Substitutions in an antibody Fv directed at ribosomal protein L14e

The target was 50S ribosomal protein L14e, with the sequence: MLEPGRVVLKIAGREAGKYAVIVDTVKDNFVLITGPKSITGVKRRKCNIDHIEPTEHKFDVKQDVDDSSLENIWKSSGLIEKLEIKVPIKREFKKKEPVEKKKK

The starting Fv, numbered sequentially along each chain, was: VH: QITLKESGPTLVKPTQTLTLTCSFSGFSTSELGIHVGWIRQPPGKALEWLALIYNLGGDDHTTSLKTRLTISKDTSKNQVVLTMTNMDPVDTATYYCARYRFNFSPNTLIIDIWGQGTTVTVSS VL: ELVLTQPPSVSAAPGQKVTISCSGSSSNFDSFKISWYQQLPGTAPKLLIYDNNKRASGIPDRFSGSKSGTSATLGITGLQTGDEADYYCGTWDVSLGVYVFGGGTELTVL

Modelled complex:
Amino acid sequence: MLEPGRVVLKIAGREAGKYAVIVDTVKDNFVLITGPKSITGVKRRKCNIDHIEPTEHKFDVKQDVDDSSLENIWKSSGLIEKLEIKVPIKREFKKKEPVEKKKK
Amino acid sequence: QITLKESGPTLVKPTQTLTLTCSFSGFSTSELGIHVGWIRQPPGKALEWLALIYNLGGDDHTTSLKTRLTISKDTSKNQVVLTMTNMDPVDTATYYCARYRFNFSPNTLIIDIWGQGTTVTVSS
Amino acid sequence: ELVLTQPPSVSAAPGQKVTISCSGSSSNFDSFKISWYQQLPGTAPKLLIYDNNKRASGIPDRFSGSKSGTSATLGITGLQTGDEADYYCGTWDVSLGVYVFGGGTELTVL
């Protein structure tokens, strides 16, 4: 069921394989989702319902829930471990390597 | 039956580091949404939340003591350890460990079971 | 940054009713779920009420909770001398990831 608070799996696009939470329904075939990025790597964005699959897990959140509250809900729920979510490592700009490897 | 028991020194000198261990039974911090944390109470004063540790080993601390507190767990031993650096006489209190249960509907944390507490005196 | 404010003390005679208030400082107080804890003299606190108005297991129905606006209330009817204790409200501030207690209320049964 695609409803606010539903934990979903992205099944298409760049973020395929990542979890997110529905935070609002949008008209037509779209929902608003967030991981949030700090937990699952998924930014808050509109997403076509054909690109997500609902899980059995649901958070009891209101439509205007912010990413920091969702982060704390995720951490407290135990679902990060249960779903084996790989929490993103902040990208660091490497001073020595990426430019030369990629340009040659 | 679910129990939590605090152990550690009852007397500490100023500037020393306090280490308290919570040993618990009847549940595991590997259970969904079950966490352990620490609360203290100075004599005759209000409860003061200190810290908790999550399933993944992430943690949160009270802001005022953030630089002095470390919390860790050993799930195989059913233990959670609190370390507080640079102890001062104002840190004299009863220290409680407690179980937190995450509730999915509504999304809240509830402190549902408390240990009996251990009193720590900080004195020269 | 939520602050929970309770009266320092209340008193009533055996058999009477008493209420203990818990006022929140944040405009978002309505979104928080309040728990109440009882601390009998010389003992650890125990959970009485969670989710504003739900009794913990084994808590008699003369204990009740409610919440509206910026205030939550613990009600105790049929007061007994054994109810003489300190009472704390508390909540999880989900946006900050911290737990907050009120200052506590000493109930005296006279």

All structures and binding outcomes described here came from computed predictions, not from measurement.

The first candidate carried heavy P106S, replacing a CDR-H3 proline that only grazed target D60. Its predicted binding outlook was positive, and it became the reference. The serine made no lasting contact, and a salt bridge between heavy D60 and target K75 disappeared. The contacts did not explain the gain, although removing the proline may have relaxed the loop.

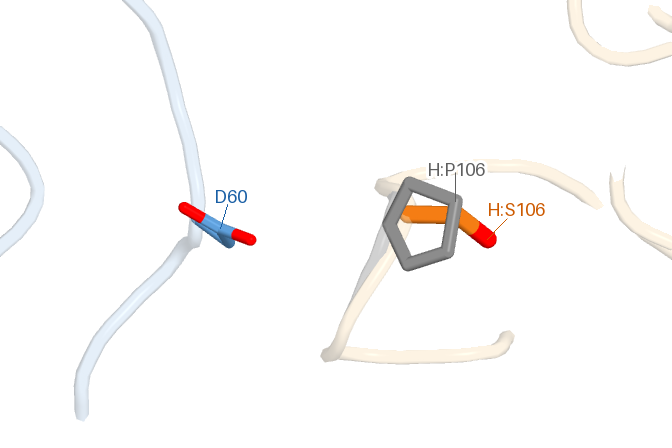
Heavy P106S beside target D60, with the old side chain in gray, the new one in orange and the target in blue. Each close-up shows one of several predicted models, with close polar atoms joined by dashes; the description keeps to bonds found in a majority of the models.

The next candidate paired heavy N107S with light K33Y. The asparagine had packed against target F59, D60 and I73 and hydrogen-bonded to the D60 backbone, while the lysine had no stable partner. With these substitutions, the binder was predicted to hold the target more firmly, and both were carried forward. Heavy S107 kept all but the F59 contact, light Y33 hydrogen-bonded to target D60, and light S31 met target K62, although heavy N55 left target E81. The tyrosine's bond was a plausible cause, but neither substitution was tested alone.

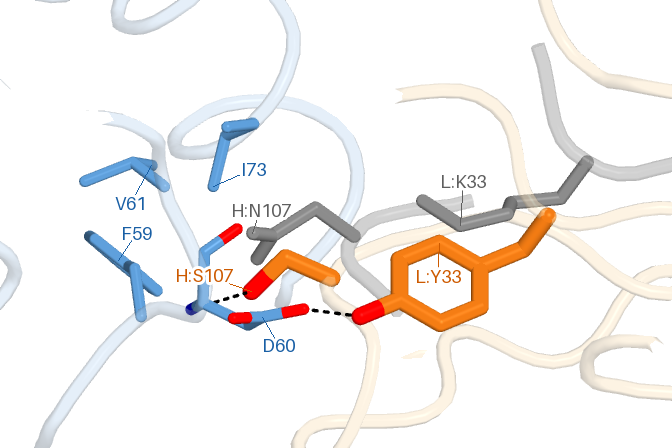
Heavy N107S and light K33Y with target F59, D60, V61 and I73.

Heavy D60G/S105T/S107R altered two residues that brushed target N72 and D60, respectively, and the serine lying against target D60 and I73. Versus the reference, predicted binding was far worse. The arginine retained the backbone bond and the I73 contact but no longer packed on target D60, which also lost its bond to light Y33. The glycine had no steady contact, and the threonine stayed peripheral. Crowding by arginine was one possible explanation, and a more flexible CDR-H2 another.

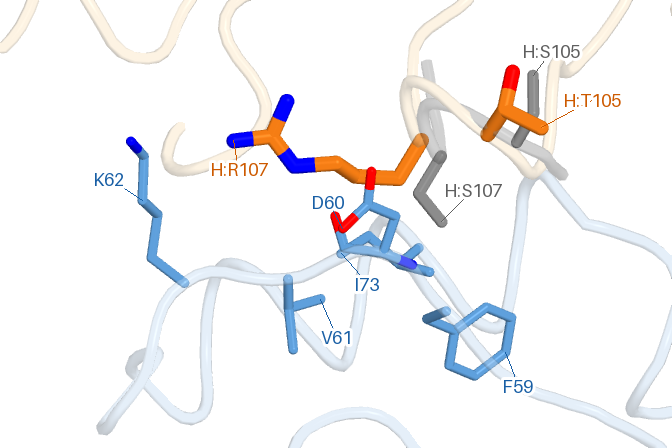
Heavy S105T/S107R with target F59, D60, K62 and I73.

Heavy R101Q and light W92Y replaced an arginine without steady target contact and a CDR-L3 tryptophan resting on target N72, I73 and S76. The computed outlook was neutral, and the reference was kept. The glutamine was likewise unengaged, while the tyrosine only skimmed N72 and S76, suggesting that the tryptophan's full packing was dispensable here.

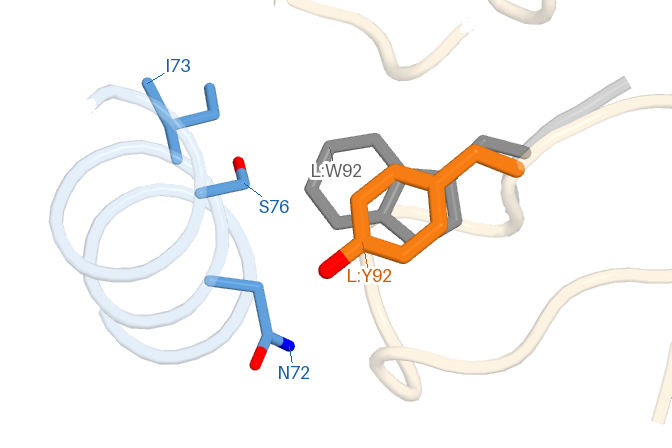
Light W92Y with target N72, I73 and S76.

Heavy F102N placed a small amide where a CDR-H3 phenyl ring had lain against the helical target residues I73, S76 and S77. The binder was predicted to hold the target far less firmly, and the substitution was dropped. No reliable bound arrangement emerged, so new contacts could not be assigned. Loss of the ring's broad nonpolar surface was the likely cause.

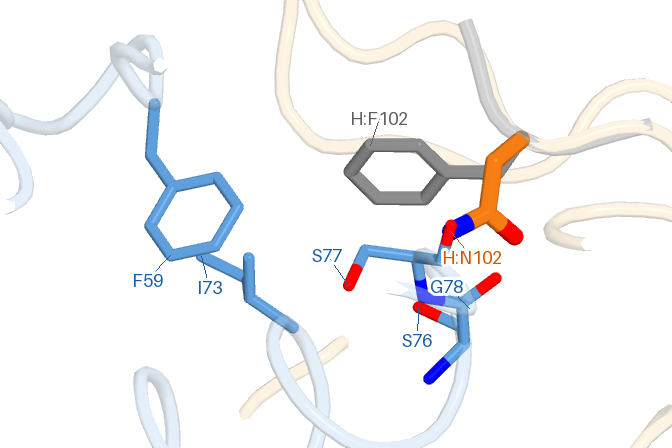
Heavy F102N, superimposed on the reference pose, with target F59, I73, S76 and S77.

Heavy S105Y enlarged a residue that had only glancing contact with target D60. The candidate was expected to bind about as well as the reference, which stayed in place. The tyrosine touched D60 just as lightly, so its ring probably found no surface to cover.

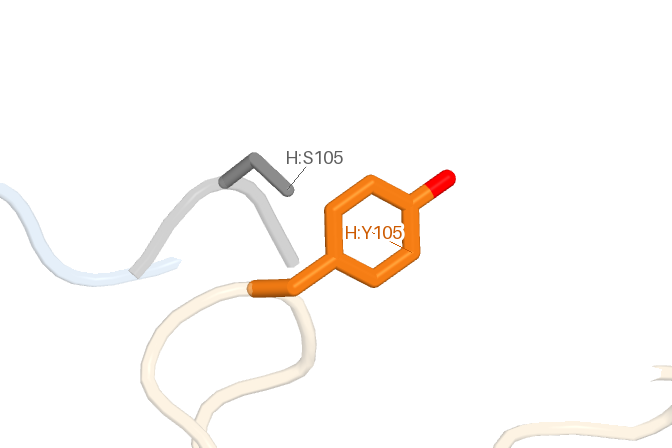
Heavy S105Y, with no target residue near enough to be drawn.

In heavy D60Q/S107D, the original aspartate had grazed target N72, and the serine had bonded to the target D60 backbone while packing on D60 and I73. The predicted outlook was neutral, and neither substitution was retained. Heavy Q60 remained marginal, D107 kept the serine's contacts and added target F59, and the heavy G57 backbone bonded to target K75. Position 107 thus accepted even an acid beside target D60, perhaps because a short side chain mattered more than charge.

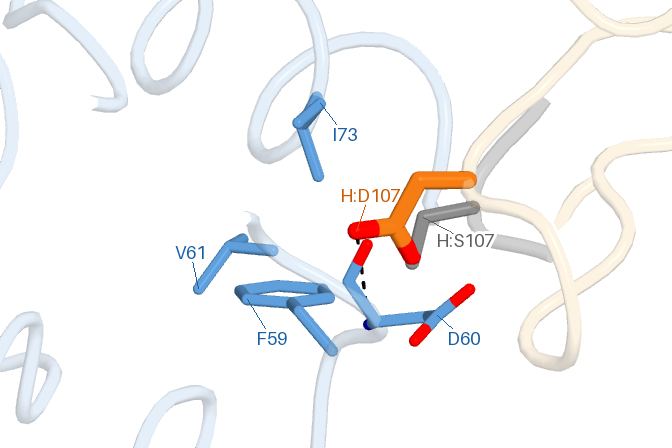
Heavy S107D with target F59, D60, V61 and I73.

Heavy L56R/T108V changed a CDR-H2 leucine lying on target I80 and E81 and a threonine with no regular partner. The modelled binder held the target about as firmly, leaving the reference unchanged. The arginine packed only on I80, the valine remained unengaged, and light W92 lost its packing on target N72 and S76. The aliphatic stem of arginine may have stood in for leucine.

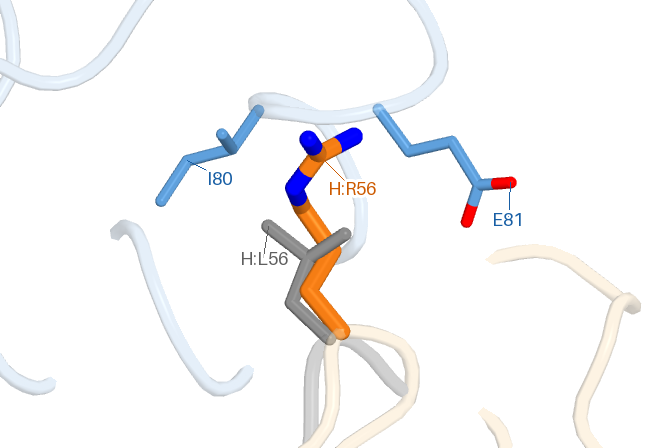
Heavy L56R with target I80 and E81.

Heavy F102H exchanged the phenyl ring on target I73, S76 and S77 for a smaller, polar ring. Predicted binding was worse than for the reference, and the phenylalanine was kept. Histidine packed on S76 and S77 and hydrogen-bonded to S76 and the S77 backbone, but lost I73. The new bonds apparently did not repay the lost hydrophobic contact, possibly because polar groups must shed water to form them.

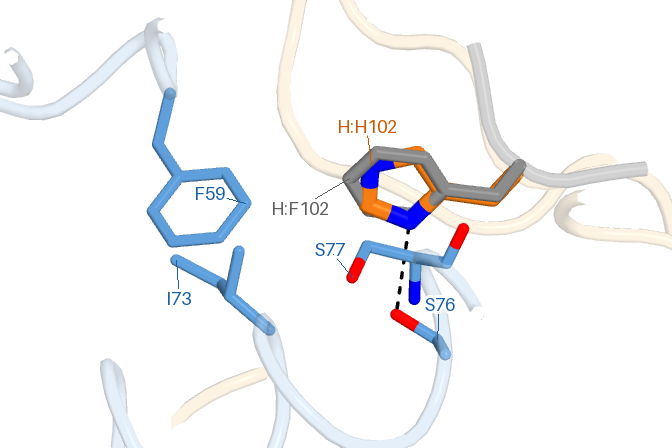
Heavy F102H with target F59, I73, S76 and S77.

Heavy F102V put a branched aliphatic residue in place of the same ring on target I73, S76 and S77. Its computed outlook was strongly negative, and it was set aside. The complex could not be modelled with confidence. Hydrophobicity alone seemed insufficient, presumably because valine lacked the ring's reach and flat face.

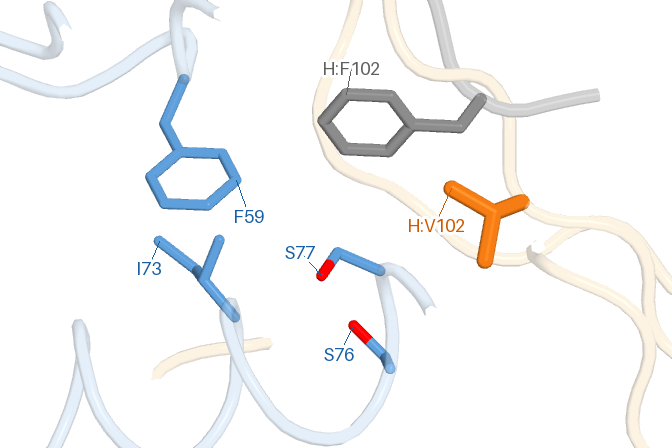
Heavy F102V with target F59, I73, S76 and S77.

Heavy F102L/S107N was combined with light S31F, altering the ring on the target helix, the heavy serine on target D60 and I73, and the light serine on target K62. The binder was expected to hold the target much less firmly, and the reference stood. No dependable pose was obtained. Since heavy N107 had been accommodated earlier, and other replacements of heavy F102 had fared poorly, the leucine was the leading suspect, though light F31 may have contributed.

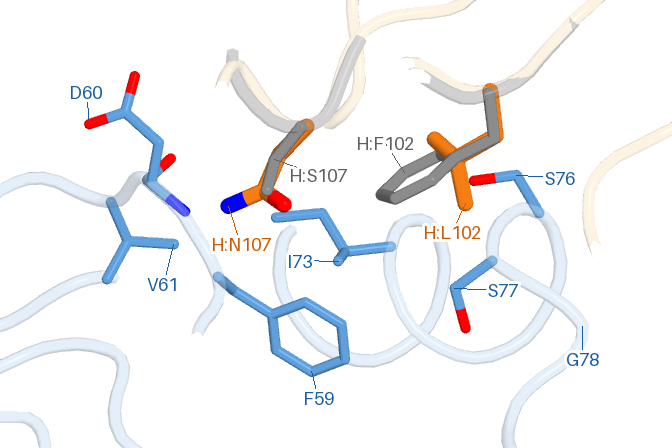
Heavy F102L/S107N, superimposed on the reference pose, with target F59, D60, I73, S76 and S77.

Heavy G33D and light G97L added side chains where glycines had lightly touched the target, the former at S76, S77 and G78 and the latter at N72. Against the reference, the pair was predicted to bind worse and was discarded. The aspartate only brushed S77. Light L97 and V94 packed on target N72, and heavy D60 regained its salt bridge with target K75, but light W92 lost its packing on target N72 and S76, and light V94 left target S69. The leucine may have displaced its neighbours, or the acid may have suited the helix end poorly.

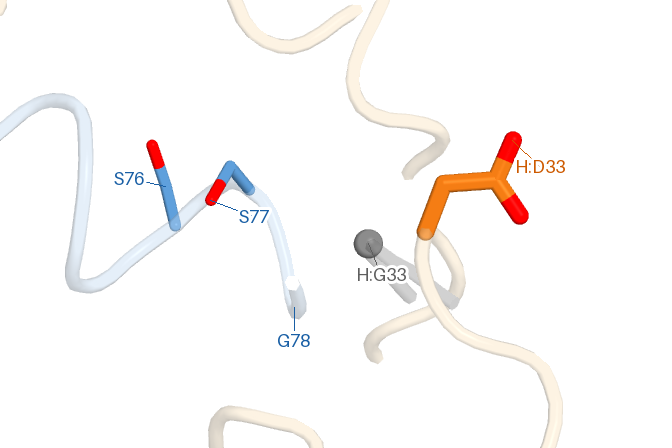
Heavy G33D with target S76, S77 and G78.

Heavy H35Y/S105I/S106R replaced a histidine that packed on target S76 and bonded to its backbone, along with two serines at the fringe of target D60. The modelled outlook was neutral, and the reference was retained. Tyrosine preserved the histidine's interactions and also bonded to the target G78 backbone, while the other new residues stayed marginal. Either hydrogen-bonding ring therefore seemed adequate at heavy position 35.

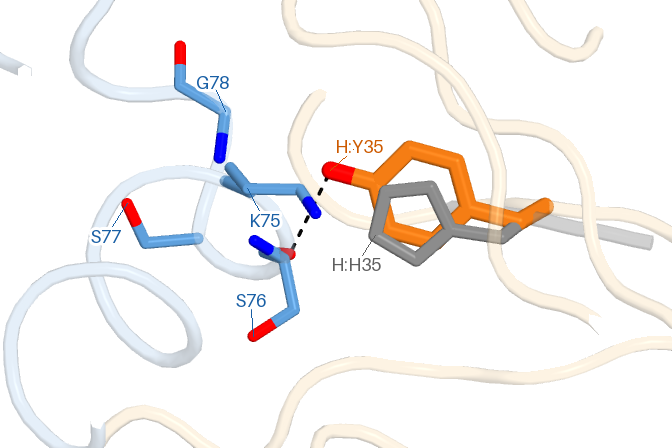
Heavy H35Y with target K75, S76, S77 and G78.

Heavy G33A/Y54F changed the glycine skimming target S76, S77 and G78 and a tyrosine packed on target K75 and S76. The predicted hold on the target was about as firm as before, and neither substitution was adopted. Phenylalanine kept the tyrosine's contacts, suggesting that the hydroxyl mattered little, and alanine grazed S76 and S77. Elsewhere, heavy L32 gained target E81 and heavy S107 lost target I73.

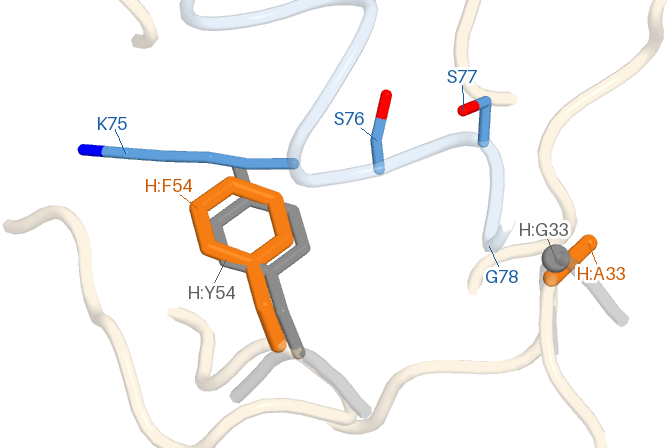
Heavy G33A/Y54F with target K75, S76, S77 and G78.

Heavy L32Y/Y54L/F104I involved all three heavy CDRs. On the target, the leucine had contacted G78 and K82, the tyrosine K75 and S76, and the phenylalanine F59, S77 and L79. The candidate was predicted to bind better than the reference and replaced it. Heavy Y32 added target E81, which heavy L56 relinquished; heavy L54 kept only target K75; and heavy I104 lay on target K58 and F59. Wider coverage by the tyrosine or a closer fit of isoleucine to the target loop could have been responsible, but their effects were not separated.

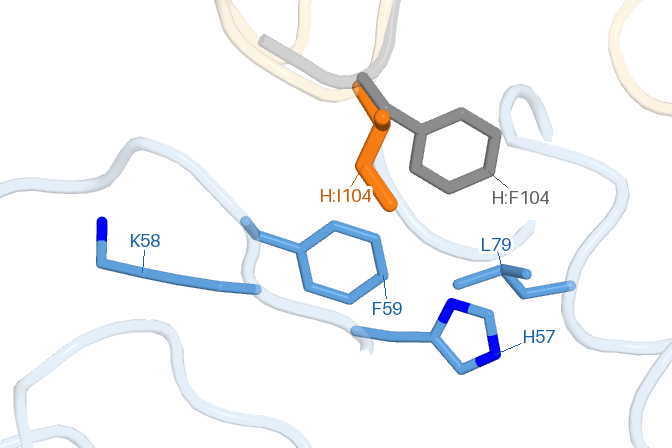
Heavy F104I, with the earlier binder superimposed on the new pose, beside target H57, K58, F59 and L79.

Heavy Y32S and light W92Q substituted polar residues for the tyrosine on target G78, E81 and K82 and the tryptophan on target N72, I73 and S76. The predicted outlook was negative, and both rings were kept. The serine bonded to the backbone of target S77 and G78, the glutamine scarcely reached S76, and heavy L56 recovered target E81. Lost aromatic packing at either site, or both, probably outweighed the new bonds.

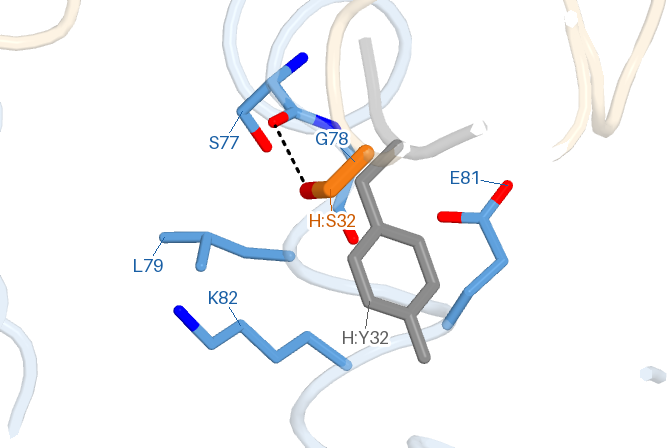
Heavy Y32S with target S77, G78, E81 and K82.

Heavy H35L replaced the histidine that lay against target S76 and bonded to its backbone. Computed binding was worse than for the reference, so the histidine stayed. Leucine still packed on S76, but its side chain could not form the hydrogen bond. Since tyrosine had kept that bond without apparent cost, its loss was the likely reason.

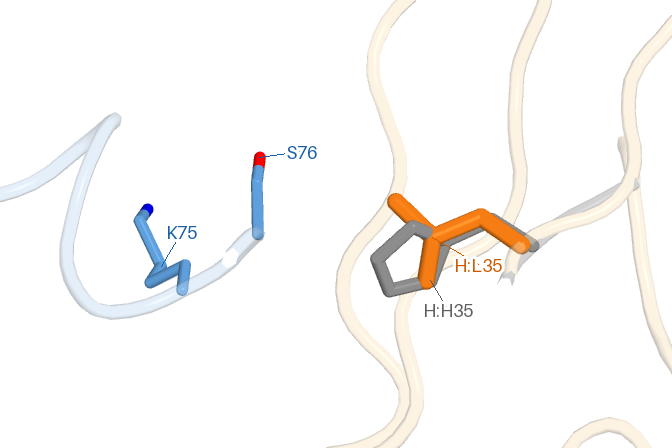
Heavy H35L with target K75 and S76.

The best design overall carried heavy L32Y/Y54L/F104I/P106S/N107S and light K33Y. It had a confidently modelled interface and was predicted to bind far better than the starting Fv. Its sequence was: VH: QITLKESGPTLVKPTQTLTLTCSFSGFSTSEYGIHVGWIRQPPGKALEWLALILNLGGDDHTTSLKTRLTISKDTSKNQVVLTMTNMDPVDTATYYCARYRFNISSSTLIIDIWGQGTTVTVSS VL: ELVLTQPPSVSAAPGQKVTISCSGSSSNFDSFYISWYQQLPGTAPKLLIYDNNKRASGIPDRFSGSKSGTSATLGITGLQTGDEADYYCGTWDVSLGVYVFGGGTELTVL

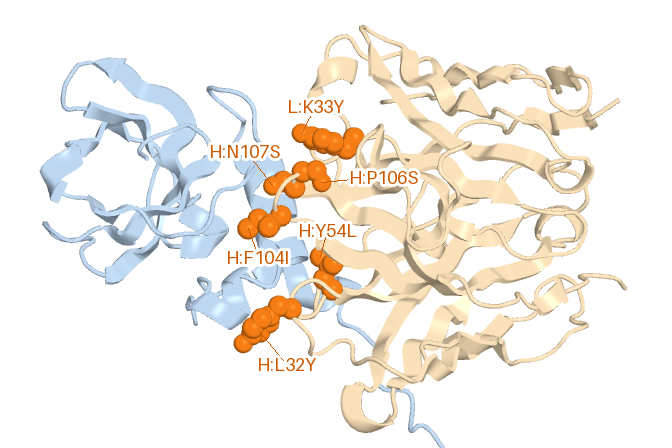
The final complex, with the target in pale blue, the binder in pale orange and the side chains that differ from the start as orange spheres.

Taken together, the predictions favored a binder that covered the target helix around I73, S76 and S77 while engaging the loop from K58 to K62. The clearest preference was for phenylalanine at heavy 102, which in the final model also reached target F59, followed by a hydrogen-bonding ring at heavy 35 facing the target S76 backbone. At target D60, they favored a short polar residue at heavy 107 together with tyrosine at light 33, and serine over proline at heavy 106. Heavy Y32, L54 and I104 were favored as a group, and either tryptophan or tyrosine appeared acceptable at light 92. Heavy 56 and 105 tolerated quite different side chains.

The predictions disfavored smaller or more polar residues at heavy 102 and loss of the hydrogen bond at heavy 35. Less certainly, because the evidence came from combined substitutions, they argued against arginine at heavy 107, against replacing the glycines at heavy 33 and light 97 with charged or bulky residues, and against removing the rings at heavy 32 and light 92 together. Added hydrogen bonds brought no predicted benefit when they came at the expense of aromatic packing.